# A nanobody against an archaeal RNA polymerase

The target was an 85-residue chain, possibly a single domain, from the DNA-directed RNA polymerase of an Altiarchaeales archaeon. Its site spanned a sheet bearing aromatic and charged side chains, a neighbouring helix and adjoining loops.

Target sequence: MEFEFLEKKKGVVEVKFDEKEVAVALSKLLQDSGVDAYWYEPHPLYKDVRLHVEGDDAMADLKKAVTGLDKTWKQFSKELSAKLK

Starting nanobody: QVQLVESGGGLVQPGGSLRLSCAASGFTFSIGFMGWYRQAPGKQRELVARFFRHGRTEYADSVKGRFTISGDNAKNTVYLQMNSLKPEDTAVYYCNAFNKERGPYYDDNLYWGQGTQVTVSS

The two are predicted to dock like this:
């Protein structure tokens, strides 16, 4: 997975991803916590999916969402590994 | 009902200028960005310019330095100033607006205008 910051300002962050699922999942986590966020695809046929985040500290909000996603994945991996034994 | 109304298209000579306007009305949702796409006969619709509500702008490489997008958030209106027009700019120009109130699992978040013809010819 590759990503690139398109905007990184006080109150606004926009990140380009090459995978749709990550942007959608992060958008969901941000929206569920009351953060002004959305995702979009400027070119649906290309690997170009963008996550847009606004707020008092948009980078901190994004970091929290990324941490939450990572924790969820790690917990899933742990549970799956236990059941494969 | 959400409506996007374009205006300002027309016929102009190479090197000329046009100013497009698009006003959005009938909203029950917040707009994240508005923009302009264009489609020439036999070609795919392509981005021309995008205006985000917080003020950021984006341009296609083919129009940088010649076109300027601006917006009036209070009126939900965007403008496209097109200078140094070339025959290659001939297309139907479509305004769009992004509904940021849609949930993260919806991909149909754009509203489109009906288009306005721009023709650059001698």
């Amino acid at each position: 997975m590759e990503f690139e910051f398109l905007e990184k300002k006080k109150g606004v962050v926009e990140v380009k991803f090459d995978e749709k699922e990550v942007a959608v999942a992060l958008s969901k986590l941000l929206q569920d916590s009351g953060v002004d966020a959305y995702w979009y695809e400027p070119h649906p046929l290309y690997k170009d999916v963008r996550l847009h985040v606004e707020g008092d500290d948009a980078m901190a909000d994004l970091k929290k969402a990324v941490t939450g996603l990572d924790k969820t994945w790690k917990q899933f991996s742990k549970e799956l590994s236990a059941k494969l034994k | 009902q959400v409506q996007l109304v374009e205006s300002g298209g027309g016929l102009v000579q190479p090197g000329g200028s046009l100013r497009l306007s698009c006003a959005a009305s009938g909203f029950t949702f917040s707009i994240g960005f508005m923009g302009w796409y264009r489609q020439a006969p036999g070609k795919q619709r392509e981005l021309v310019a995008r205006f985000f509500r917080h003020g950021r702008t984006e341009y296609a490489d083919s129009v940088k330095g010649r076109f300027t997008i601006s917006g009036d958030n209070a009126k939900n209106t965007v403008y496209l100033q097109m200078n140094s027009l070339k025959p290659e700019d001939t297309a139907v120009y479509y305004c769009n607006a992004f509904n940021k109130e849609r949930g993260p699992y919806y991909d149909d978040n754009l509203y489109w205008g009906q288009g306005t013809q721009v023709t650059v010819s001698s």

All structures and binding outcomes here were computed predictions, not measurements. Residues are numbered sequentially along each chain, not by an antibody scheme. Every swap was made in the binder, and each design was built on and compared with the running best, initially the starting nanobody.

## Design 1: H54R

The binder's H54, in CDR2, hydrogen-bonded to the target's E7 and packed against E7 and V12. The predicted verdict on H54R was a large loss. No reliable pose emerged. Although arginine could in principle pair with glutamate, its long side chain probably replaced the compact ring poorly.

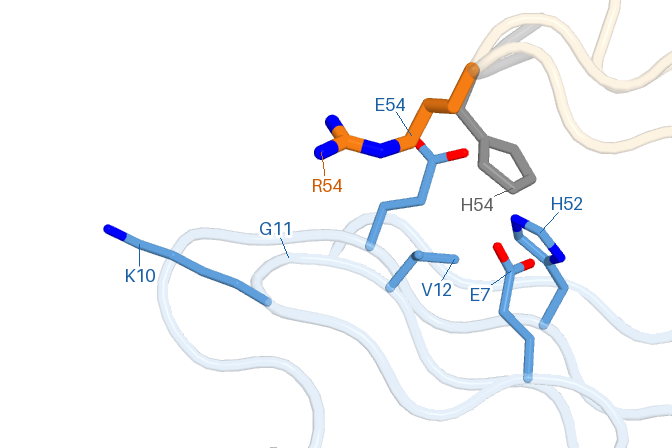
H54R beside E7, V12, H52 and E54, with the old side chain gray, the new one orange and the target's residues blue. Each close-up shows one of several predicted models, with close polar atoms joined by dashes; the discussion ignores those that don't recur across predictions.

## Design 2: F33H, Y105F, D107M

F33, in CDR1, rested on the target's Y38 and Y40. In CDR3, Y105 lay against the target's V24 and K28, and D107 formed a salt bridge with its K20. These swaps loosened the modelled grip greatly. The binder could not be placed with confidence. Methionine cannot form that salt bridge, but no single swap could be blamed.

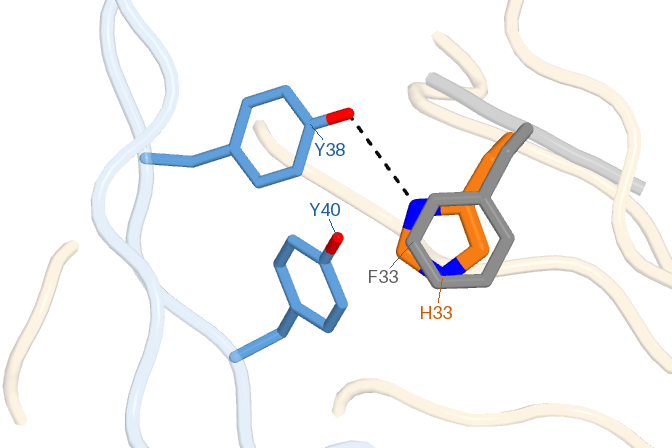
F33H beside the target's Y38 and Y40.

## Design 3: Y105V

Y105 reached both V24 and K28 on the target's helix. Due to Y105V, the predicted interaction was undermined. Valine kept only the V24 contact, probably being too short to lie along the lysine's hydrocarbon stem.

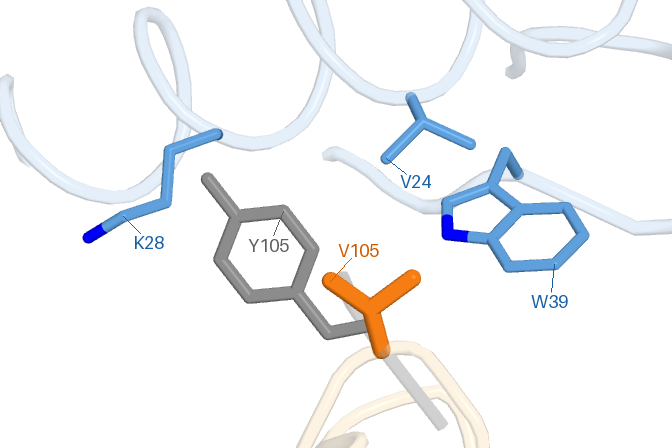
Y105V with the target's V24, K28 and W39.

## Design 4: F33Y

F33 packed against the target's tyrosine pair, Y38 and Y40. Following F33Y, the binder was expected to bind less tightly. The new ring touched Y40 alone, suggesting that the added hydroxyl disturbed its seating.

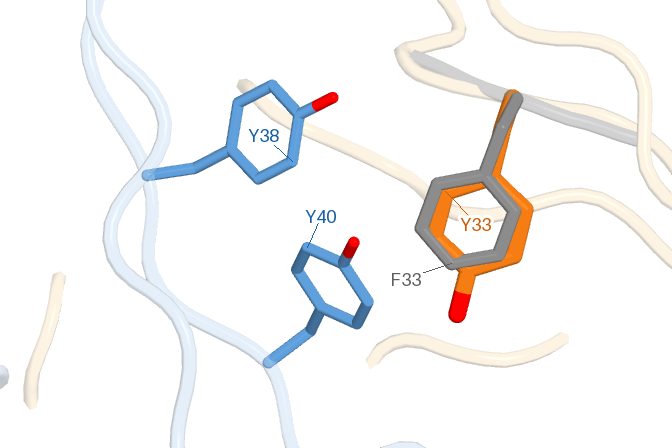
F33Y beside the target's Y38 and Y40.

## Design 5: E58P, R102T, Y105A

E58, in CDR2, paired with the target's R50 while lying near its like-charged E14. In CDR3, R102 grazed the target's Q31 and Y105 covered its V24 and K28. With these swaps, predicted affinity fell steeply. No dependable pose remained. Losing a salt bridge and a ring, and constraining the backbone with proline, could all have contributed.

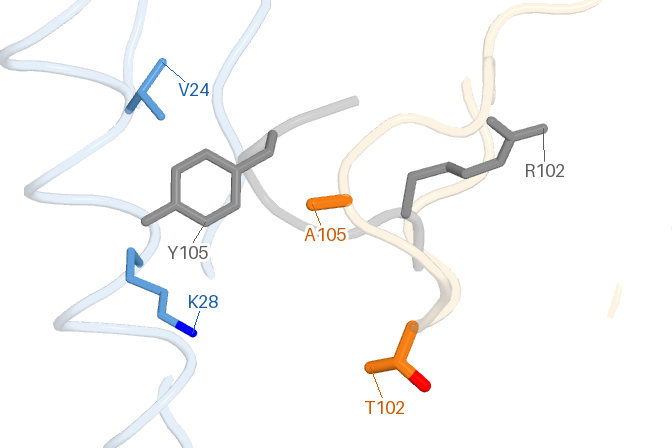
Y105A and R102T, laid onto the earlier pose, with the target's V24 and K28.

## Design 6: H54K

H54 engaged the target's E7 and V12. H54K was judged a loss in predicted binding. Lysine left both partners and lay against the target's E54 instead. As with arginine, positive charge appeared to be no substitute for the ring's fit.

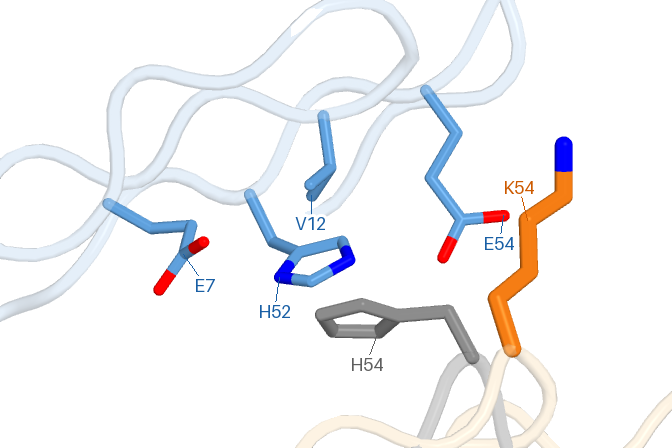
H54K among the target's E7, V12, H52 and E54.

## Design 7: F33W, R50I, Y106H

F33 sat on the target's Y38 and Y40, the binder's R50 in CDR2 lay near the target's own R50, and Y106 in CDR3 brushed the target's W39. Together the swaps tightened the modelled grip, and this design became the running best.

W33 kept both tyrosine contacts, while I50 only grazed the target's P42. H106 packed against the target's W39 and Y40 and hydrogen-bonded to its E41 backbone. In the binder's framework, Y37 gained a hydrogen bond to the target's P42 backbone, and L47 met the target's H43. Relief of repulsion between the arginines plausibly let this edge close, though the design did not isolate that effect.

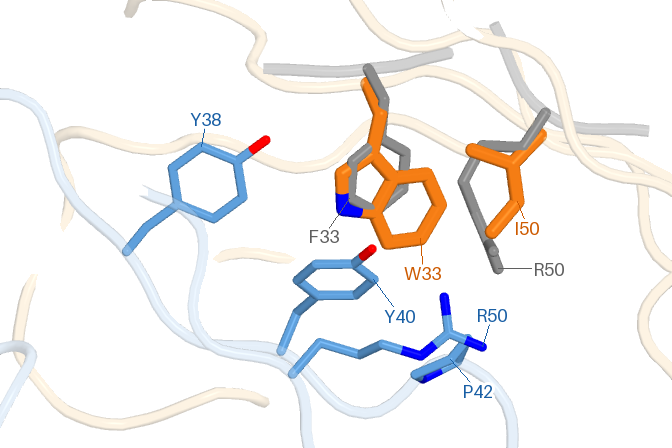
F33W and R50I with the target's Y38, Y40, P42 and R50.

## Design 8: I50P, H54N, K100R

I50 skimmed the target's P42, and H54 held its E7 and V12. K100, in CDR3, paired with the target's D36 and leaned on its Y38. The swaps severely undermined the predicted interaction. No trustworthy pose was found. Proline may have distorted the CDR2 strand, but either other swap could also have mattered.

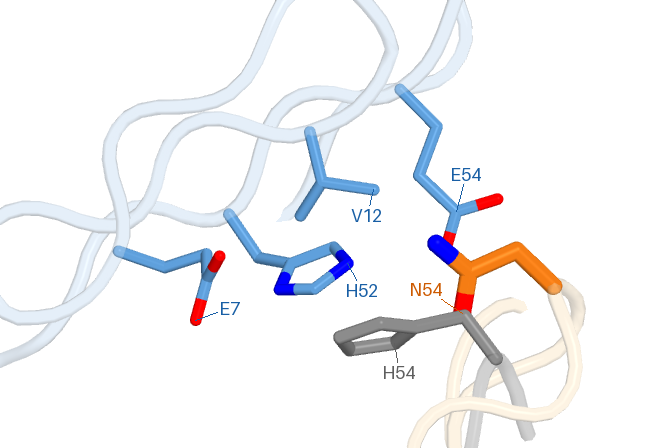
H54N among the target's E7, V12, H52 and E54.

## Design 9: H54S

H54 supplied a hydrogen bond to the target's E7 and packing against E7 and V12. Following H54S, the binder was expected to bind far less tightly. Serine scarcely reached E7, so a small polar group apparently could not do the work of the ring.

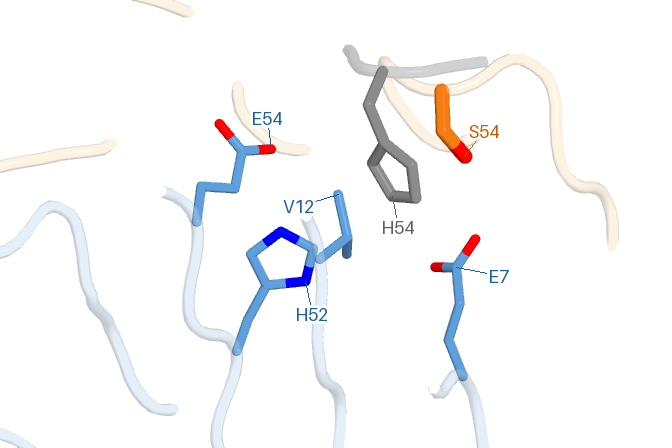
H54S among the target's E7, V12, H52 and E54.

## Design 10: W33F

W33 lay across the target's Y38 and Y40. When W33F restored the original residue, predicted affinity held about steady, and the running best kept tryptophan. Phenylalanine touched both tyrosines, and the binder's P104, Y105 and D107 picked up packing against the target's S27, V24 and W39, respectively. The gain in design 7 therefore probably came from R50I, Y106H or both.

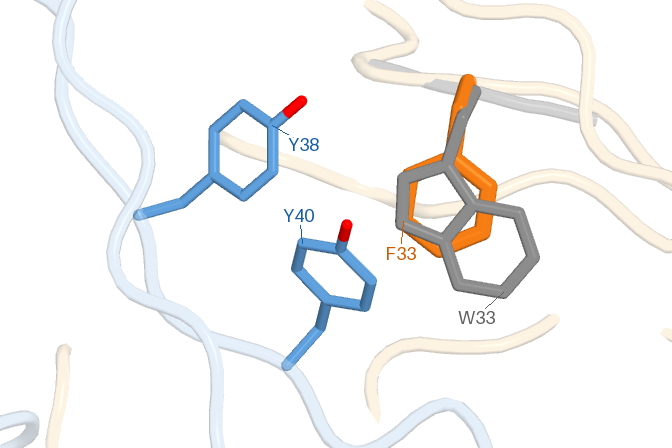
W33F beside the target's Y38 and Y40.

## Design 11: R56S

R56, in CDR2, packed against the target's E7 and formed salt bridges with E7 and E14, despite the target's R50 nearby. The computed verdict on R56S was a loss. Serine made no lasting contact and the pose shifted: the binder's F52 met the target's H52, but H54 let go of E7. Arginine had probably anchored the loop to the acidic pair.

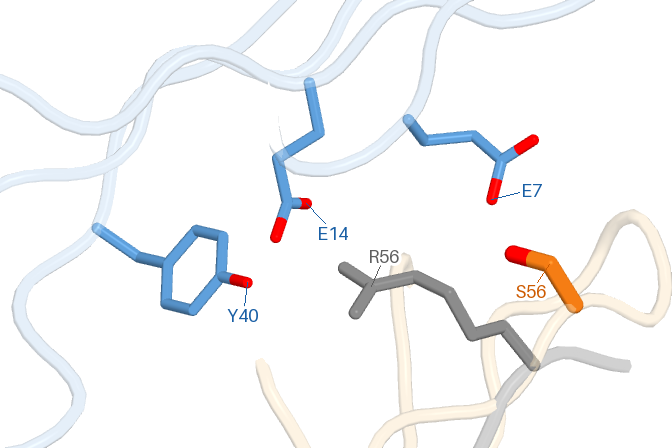
R56S with the target's E7, E14 and Y40.

## Design 12: G32P, W33M, H54Y

G32, in CDR1, barely met the target's Y38, W33 covered its Y38 and Y40, and H54 held its E7 and V12. The swaps loosened the predicted grip.

P32 packed against Y38, whereas M33 kept only Y40. Y54 preserved histidine's contacts and added the target's H52, and the binder's Y105 gained the target's V24. However, the binder's R56 and K100 lost their packing against E7 and Y38, respectively. Poorer coverage of the tyrosine pair may have outweighed the additions.

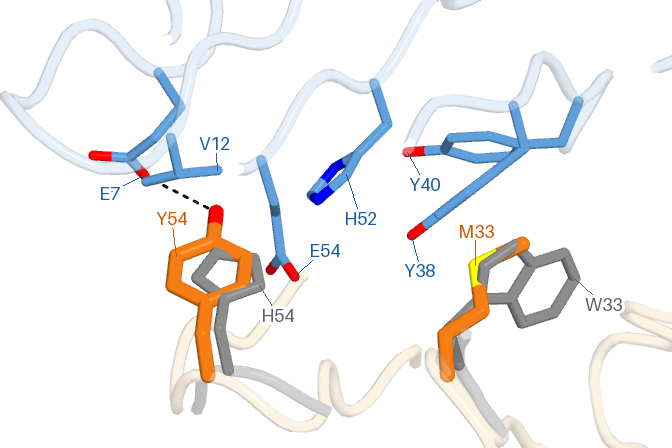
H54Y and W33M with the target's E7, V12, Y38, Y40 and H52.

## Design 13: R56K

R56 bridged the target's E7 and E14. Due to R56K, the modelled interaction was greatly weakened. Lysine kept the E7 salt bridge and hydrogen-bonded to the target's L6 backbone, but lost E14. The pose moved, and the binder's H54 stopped packing against E7. Arginine's broad guanidinium group seemed better able to span both glutamates, though the contacts did not explain why lysine fared worse than serine.

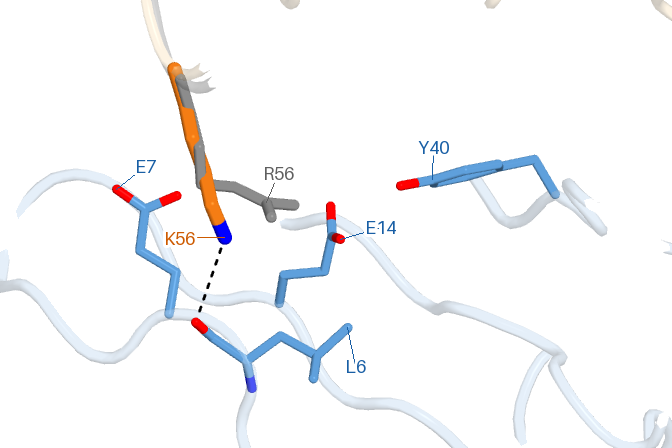
R56K with the target's L6, E7, E14 and Y40.

## Design 14: I50W, R56P, P104S

I50 lightly touched the target's P42, R56 paired with its E7 and E14, and P104 in CDR3 made a backbone hydrogen bond to its W39. Following these swaps, much weaker binding was expected. The pose could not be settled. Removing R56 had already proved costly, while added bulk at 50 and a freer CDR3 backbone may have compounded the loss.

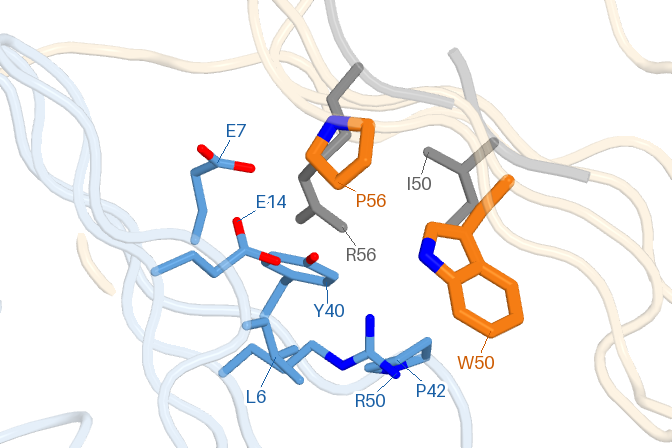
R56P and I50W with the target's E7, E14, P42 and R50.

## Design 15: F52G

The binder's F52, in CDR2, packed against the target's Y40. Through F52G, predicted affinity fell sharply. No convincing pose survived. Removing the ring probably left a gap in the interface and made the loop more flexible.

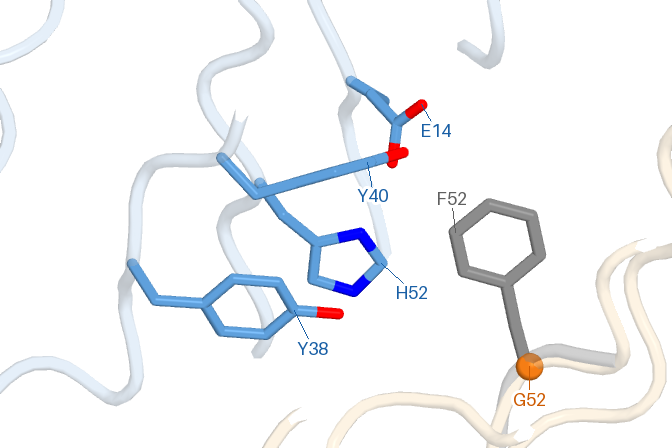
F52G, laid onto the earlier pose, with the target's E14, Y38, Y40 and H52.

## Design 16: W33L, R56Y, F98V

W33 and the CDR3 residue F98 shared the target's Y38 and Y40, while R56 held its E7 and E14. The predicted verdict on this trio was a large loss. The binder's placement became uncertain. Shrinking both hydrophobic side chains while removing the salt bridges probably sacrificed too much at once.

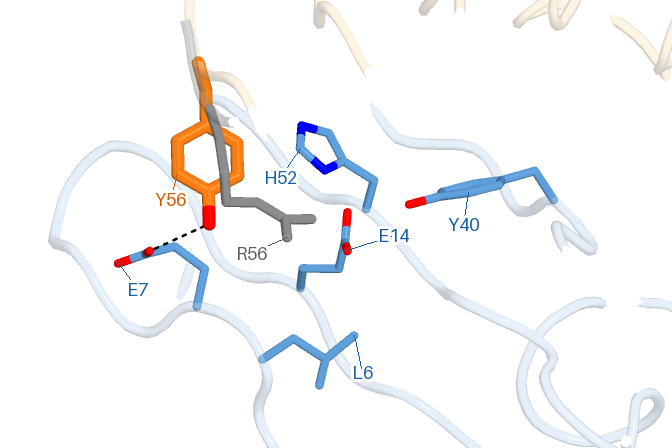
R56Y with the target's L6, E7, E14, Y40 and H52.

## Design 17: F98L

F98 packed against the target's Y38 and Y40. F98L tightened the modelled grip, making this design the running best. Leucine retained both contacts. The binder's F52 now also reached the target's E14 and H52, and P104 reached its S27. A somewhat smaller, more adaptable side chain may have let the neighbouring loops settle closer.

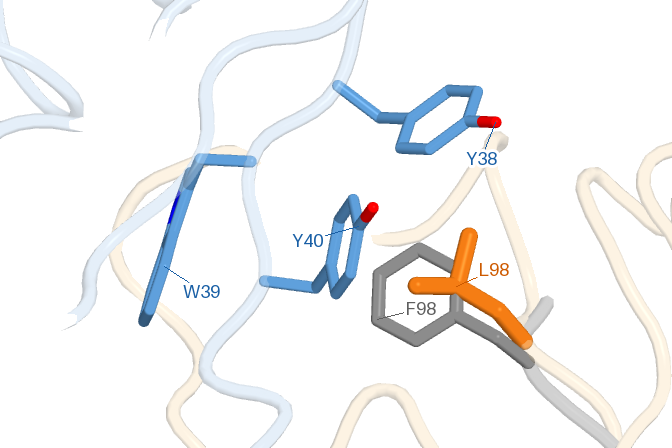
F98L with the target's Y38, W39 and Y40.

## Design 18: F52K, G103Q, Y105D

The binder's F52 lay against the target's E14, Y40 and H52. G103, in CDR3, grazed the target's Q31, and Y105 covered its V24 and K28. Due to these swaps, the predicted interaction was badly undermined.

K52 paired with E14 and hydrogen-bonded to Y40, but sat near the target's positive R50. Q103 still only grazed Q31, and D105 found no stable partner. The binder's R53 gained salt bridges to the target's D36 and E54, and K100 a backbone hydrogen bond to Q31, yet H54 lost its hold on E7 and V12. New polar links apparently could not repay the lost ring packing.

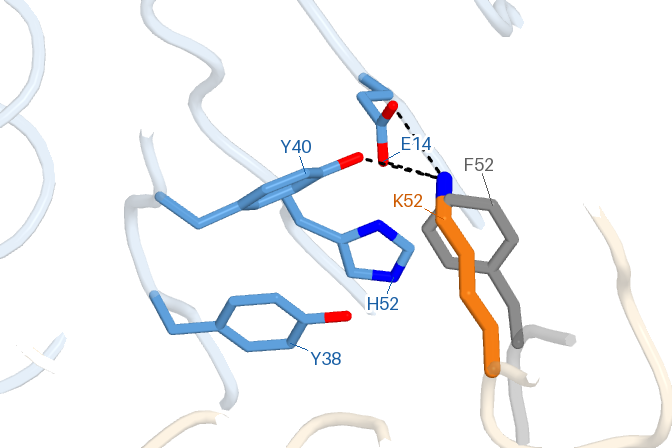
F52K with the target's E14, Y38, Y40 and H52.

## The overall best design

Design 17, carrying F33W, R50I, F98L and Y106H, finished best. It was predicted to bind far better than the starting nanobody, with moderate confidence in its interface.

Final sequence: QVQLVESGGGLVQPGGSLRLSCAASGFTFSIGWMGWYRQAPGKQRELVAIFFRHGRTEYADSVKGRFTISGDNAKNTVYLQMNSLKPEDTAVYYCNALNKERGPYHDDNLYWGQGTQVTVSS

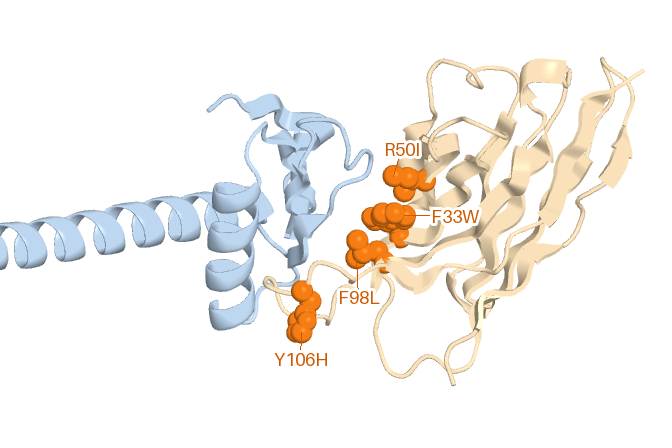
The final complex, with the target pale blue, the binder pale orange and side chains that differ from the start as orange spheres.

## What this target wants from a binder

The predictions favored hydrophobic cover over the target's Y38 and Y40: tryptophan or phenylalanine at binder position 33, phenylalanine at 52, and leucine over phenylalanine at 98. At the acidic edge, they favored histidine at 54 against the target's E7 and V12, and arginine at 56 spanning its E7 and E14. Against the target's V24 and K28, tyrosine at 105 outperformed valine.

Isoleucine at binder position 50 and histidine at 106 were favored only in combination, and H106 was not among the final model's main contacts. That model retained salt bridges from the binder's E58, K100 and D107 to the target's R50, D36 and K20, respectively, and hydrogen bonds from P104 and N109 to the target's W39 backbone, although none was tested alone.

The predictions argued against tyrosine at binder position 33, glycine at 52, arginine, lysine or serine at 54, and lysine or serine at 56. Around the target's glutamates, the shape of a side chain appeared to matter as much as its charge.